Fitting a small helical binder to molybdenum cofactor guanylyltransferase

A surface that mixes charged side chains, histidines, a few hydrophobic groups and exposed loop backbone poses an awkward chemical problem. A binder must cover the greasy parts while replacing the hydrogen bonds that the polar parts make with water. Here that surface belongs to molybdenum cofactor guanylyltransferase from Kordiimonas sp., and the binder is a 70-residue miniprotein.

The target sequence, possibly one domain of the protein: MKGDPSPKTEKHKITGLILAGGQSRRMGRDKAGLMYRGRSLLDRATDLLKHLPVGDIVVLGREDTKYGVRDTEPHLGPARAIRNWLRRQDKPMNLLVIPVDMPELGREQLHELLAHEKGAYFHDLYLPFYVRAAKASAVHASAERMRDLISAFDLRELPVPVHWRSALMNINTPDDLLALEERQRG

The starting binder: MREYLRKTRIVEGYFDDLADVAREVREKGDPDARREAEDVFRRYAELYLENGYPREAVEAAVRRLEALLR

All structures and binding outcomes here are computational estimates, and none has been measured. Every substitution is made in the binder, on the running best. That is initially the starting design, which has no reliable placement on the target.

Problem: What do E50T, in the second helix, and Y53N, in the loop after it, do to the starting design?

Solution: The modelled interaction gets weaker. Neither version settles into a dependable pose, so contacts cannot explain the difference, and the start remains the running best.

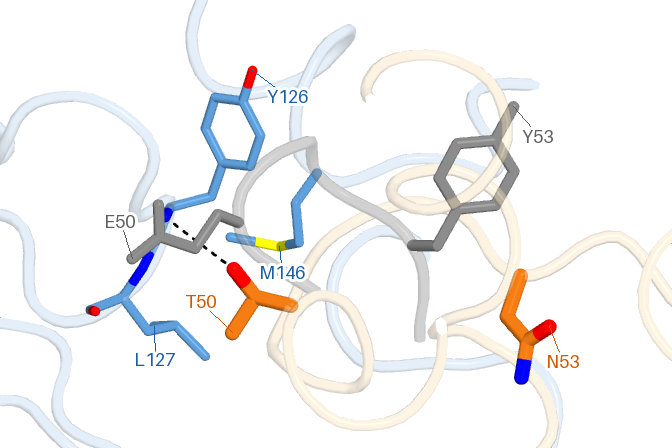
E50T and Y53N near target Y126, L127 and M146, with the old binder laid onto the new pose, old side chains gray, new ones orange and target residues blue. Only one of the repeated predictions is pictured each time, with dashes for its possible hydrogen bonds; the text follows the consensus of the predictions, so the two can differ.

Problem: How do two acidic replacements for tyrosine, Y48D in the second helix and Y53E in the loop, compare?

Solution: They are predicted to be harmful and are dropped. The placement is still uncertain, leaving no trustworthy contacts to interpret.

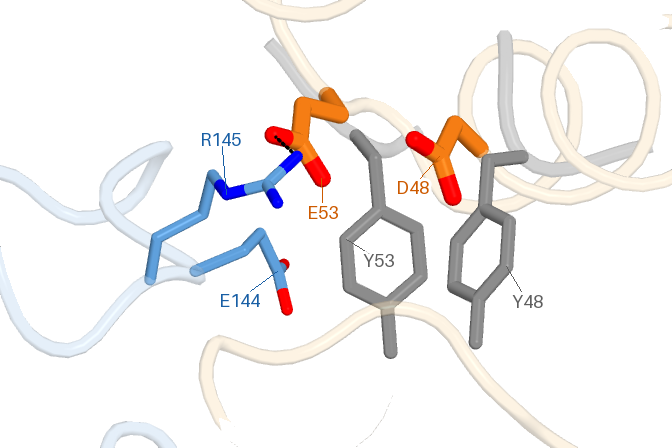
Y48D and Y53E near target E144 and R145, with the old binder laid onto the new pose.

Problem: What happens when the first helix takes I10T and Y14H?

Solution: The modelled interaction gets much stronger, and this becomes the running best. A well-defined pose appears, with binder T10 resting against target H51 and binder H14 both packing and hydrogen bonding with target H111. Smaller, polar side chains plausibly suit these histidines better, although the credit belongs to the pair.

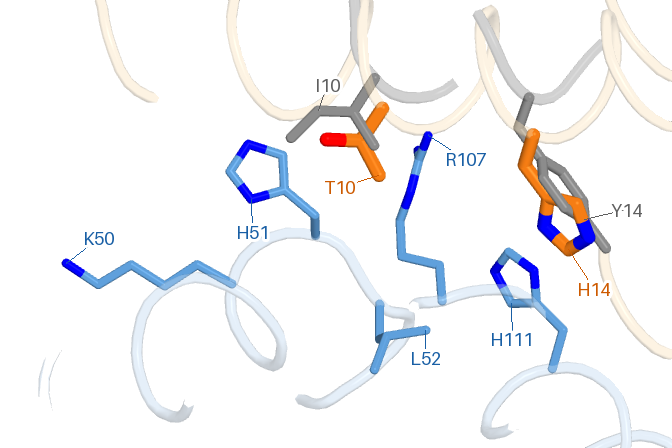
I10T and Y14H with target K50, H51, L52, R107 and H111.

Problem: What follows from E46N and L47A, neighbors in the second helix?

Solution: Predicted binding weakens sharply, so the pair is set aside. Binder E46 had touched target H12, and binder L47 had covered target P53 and L114. The shorter side chains may offer too little contact to hold this version in place, as its pose becomes uncertain.

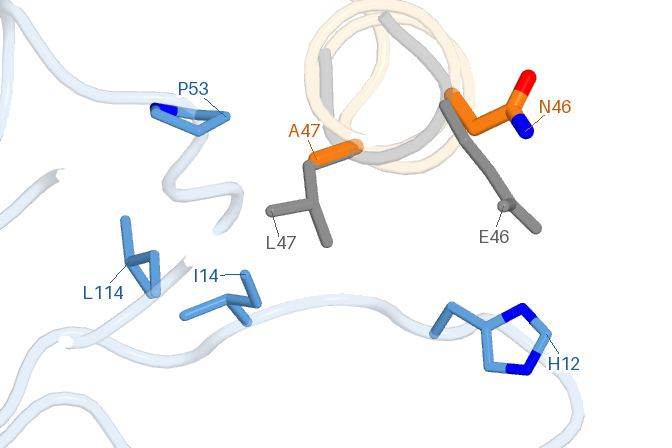
L47A and E46N with target H12, I14, P53 and L114.

Problem: How does the design respond to E50R and N51E at the end of the second helix?

Solution: The combination is predicted to be very harmful and is rejected. The binder shifts pose, with R50 leaving target H12 to meet E117 and hydrogen bond to the backbone of L114. Binder N51 had bonded to the backbone of target H12, I14, P53 and G55, whereas E51 merely lies against I14 and P53. An amide can both donate and accept hydrogen bonds while a carboxylate only accepts, which may explain much of the loss.

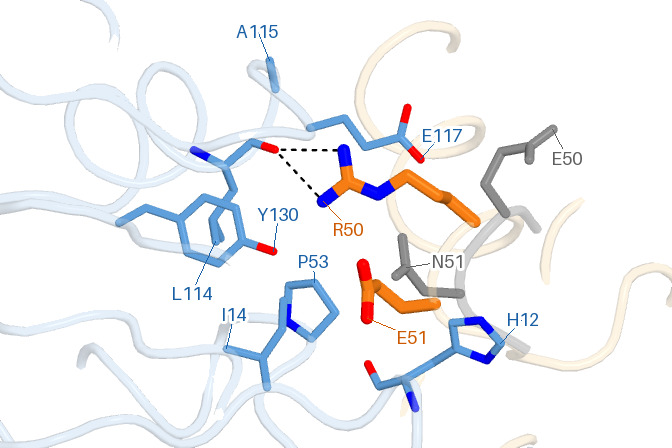
N51E and E50R with target H12, I14, P53, L114, A115, E117 and Y130, the old binder laid onto the new pose.

Problem: What about G13S in the first helix together with E46N?

Solution: The modelled interaction strengthens, and both substitutions join the running best. Where glycine had no consistent partner, binder S13 hydrogen bonds to target R107. Binder N46 gives up the contact with target H12, so the serine is the likelier source of the gain, though it is not tested alone.

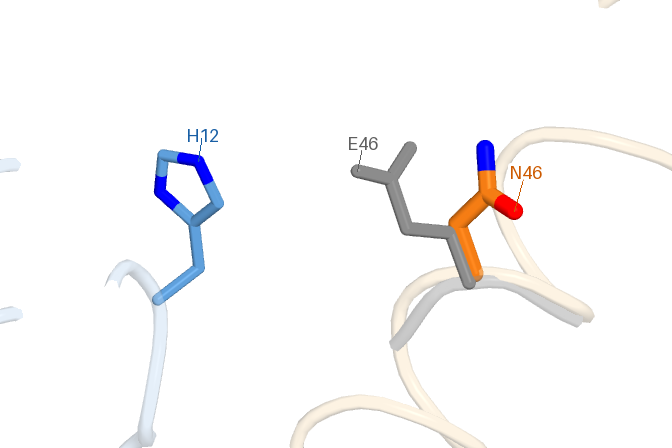
E46N beside target H12.

Problem: Where do Y44Q and E50H, both in the second helix, take the design?

Solution: They bring a large drop in predicted binding and are discarded. Binder Y44 had packed against target H111 and A115 and bonded to the H111 backbone, while Q44 only grazes H111. Binder Y48 picks up packing and a hydrogen bond with that histidine, but binder H14 loses its bond to it, and binder R43 loses its links to target L114 and A115. Position 50 still touches target H12, so suspicion falls on the missing tyrosine.

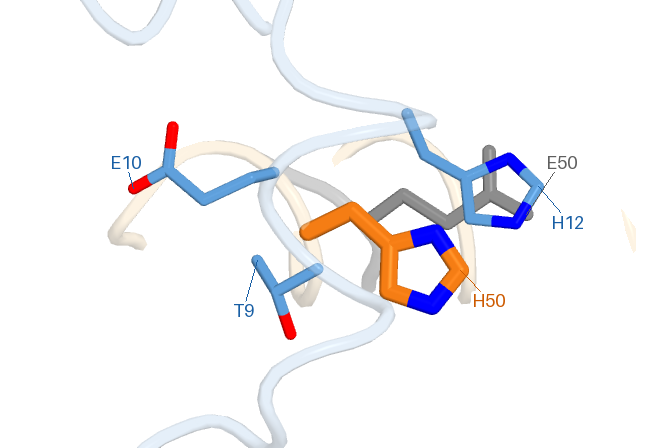
E50H with target T9, E10 and H12.

Problem: What if E50H is paired with R6D in the first helix?

Solution: This is predicted to be harmless, with no clear gain, and the running best stands. Binder D6 loses the arginine's hydrogen bond to the backbone of target K50, while binder H50 keeps target H12 and adds T9. Either both changes matter little or they cancel. The result supports blaming Y44Q in the previous design.

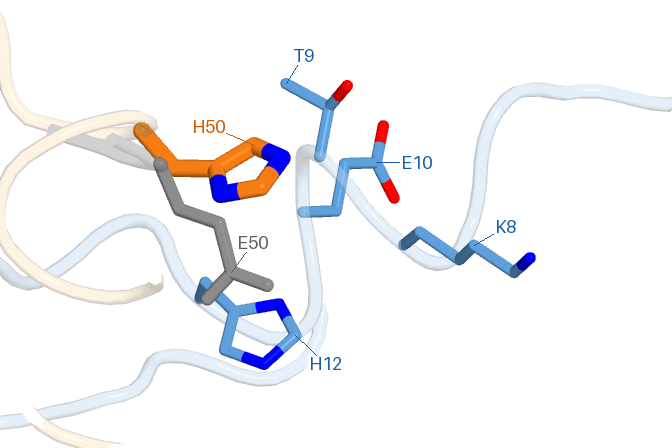
E50H with target K8, T9, E10 and H12.

Problem: What is the effect of V40F and Y44N, a turn apart in the second helix?

Solution: The modelled interaction gets much weaker, and neither is kept. Binder V40 had only brushed target A115, but Y44 had engaged both H111 and A115, and now no reliable pose remains. An amide again seems a poor stand-in for the broad ring, although crowding by phenylalanine could contribute.

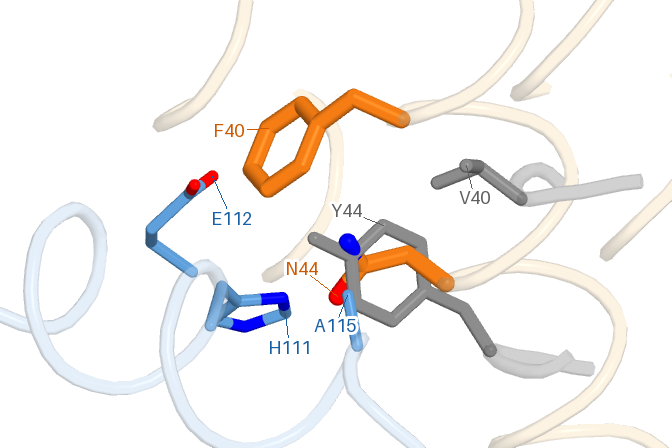
Y44N and V40F with target H111, E112 and A115.

Problem: How do T10W in the first helix and R43L in the second fare?

Solution: Predicted binding falls steeply, leaving the running best unchanged. Binder W10 still packs on target H51 and even gains hydrogen bonds to H51 and, through its backbone, R107, but binder S13 loses its bond to R107. Binder L43 touches target A115 yet forfeits the arginine's bonds to the L114 and A115 backbone and its contact with E117. The new bonds apparently do not repay these losses.

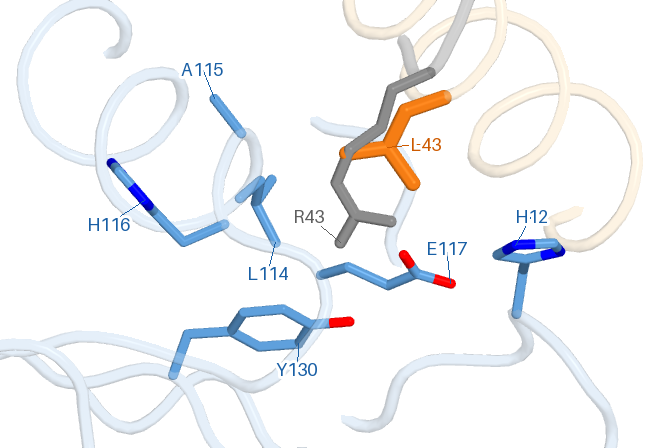
R43L with target H12, L114, A115, H116, E117 and Y130.

Problem: What comes of R6Q in the first helix with Y48L in the second?

Solution: The pair is predicted to be strongly harmful and is dropped. Binder R6 had bonded to the backbone of target K50, and binder Y48 had rested on target P53, but the pose is now unresolved. Since R6 was replaced earlier at no net cost, the ring is the likelier loss. Aromatic faces often pack well against proline.

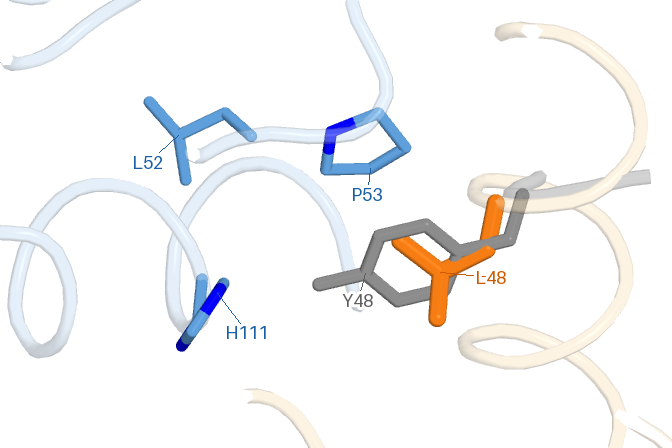
Y48L with target L52, P53 and H111, the variant laid onto the earlier design's pose.

Problem: What happens when T10I and H14Y restore the original residues at these positions?

Solution: The modelled interaction becomes far weaker, so T10 and H14 stay. Their contacts with target H51 and H111 give way to an uncertain placement. Even with S13 present the pair matters, though its members' contributions remain unseparated.

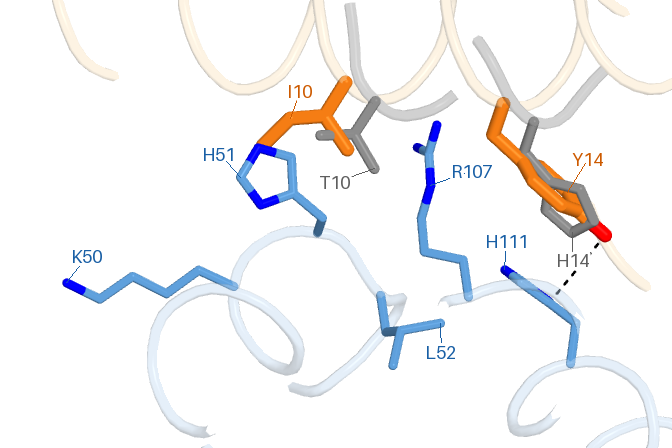
T10I and H14Y with target K50, H51, L52, R107 and H111.

Problem: How does L47A behave alongside the loop substitution Y53F?

Solution: Together they are predicted to be helpful and are carried forward. Binder A47 keeps target P53 but lets go of I14. Binder F53 trades the tyrosine's bond to the backbone of target L52 for packing across both L52 and P53, and binder R43 loses its bond to the L114 backbone. A snugger hydrophobic fit may outweigh the lost bonds. E46N and L47A, damaging together earlier, now coexist, so their effect seems to depend on the surrounding residues.

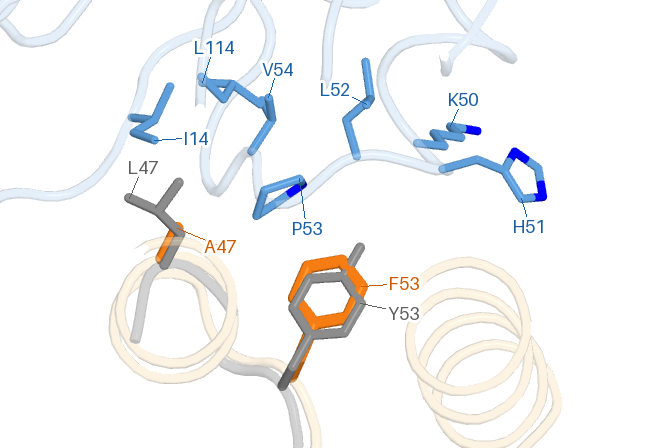
Y53F and L47A with target I14, K50, H51, L52, P53, V54 and L114.

Problem: What do N51V and F53W do where the second helix meets the loop?

Solution: They weaken the modelled interaction greatly and are not retained. Binder N51 had bonded to the backbone of target I14, P53 and G55, which valine's side chain cannot do. Tryptophan may also be too bulky for the place binder F53 held on target L52 and P53. With no credible pose left, the causes cannot be separated.

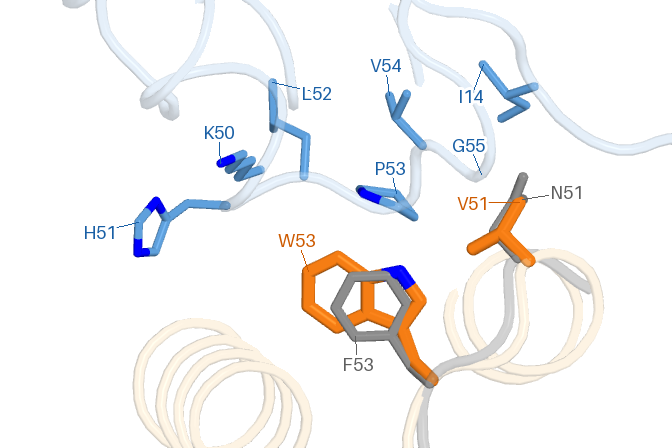
N51V and F53W with target I14, K50, H51, L52, P53, V54 and G55, the variant laid onto the earlier design's pose.

Problem: What results from D17L in the first helix and Y48R in the second?

Solution: Predicted binding is much poorer, and the running best holds. Binder D17 had only skimmed target R107, while binder Y48 had lain against target P53. The pose dissolves, perhaps again for want of the ring, though removing an acid near an arginine could also hurt.

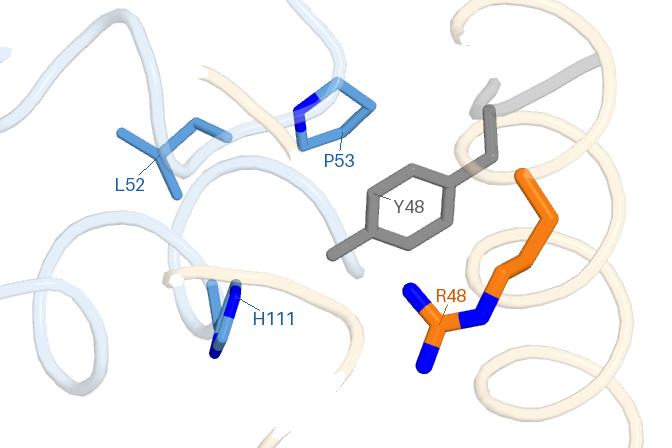
Y48R with target L52, P53 and H111, the variant laid onto the earlier design's pose.

The best design overall carries I10T, G13S, Y14H, E46N, L47A and Y53F. It has a confidently modelled interface and is predicted to bind far better than the start.

Its sequence: MREYLRKTRTVESHFDDLADVAREVREKGDPDARREAEDVFRRYANAYLENGFPREAVEAAVRRLEALLR

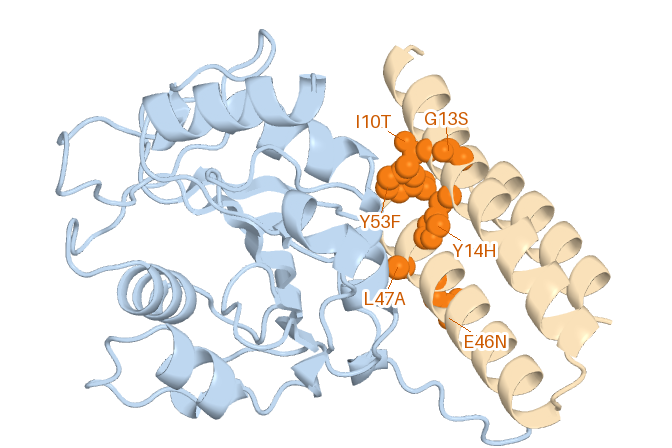
The final complex, with the target pale blue, the binder pale orange and side chains that differ from the start as orange spheres.

On the binder's first helix, the predictions favor modest polar side chains: T10 against target H51, S13 bonding to R107 and H14 bonding to H111. Binder R6 reaches the backbone of target K50 but appears more negotiable. On the second helix, they favor Y44 spread over target H111, L114 and A115, with R43 reaching the A115 backbone and E117. Target P53 is best surrounded by the binder's small A47 and aromatic Y48 and F53, while the amide of binder N51 satisfies the backbone of target I14, P53 and G55.

The predictions argue against bulky hydrophobic residues at binder positions 10 and 14, removing the rings at 44 or 48, and replacing R43 with leucine or N51 with an acid or a hydrophobe. Because the substitutions come in pairs, each preference for a single position remains an inference.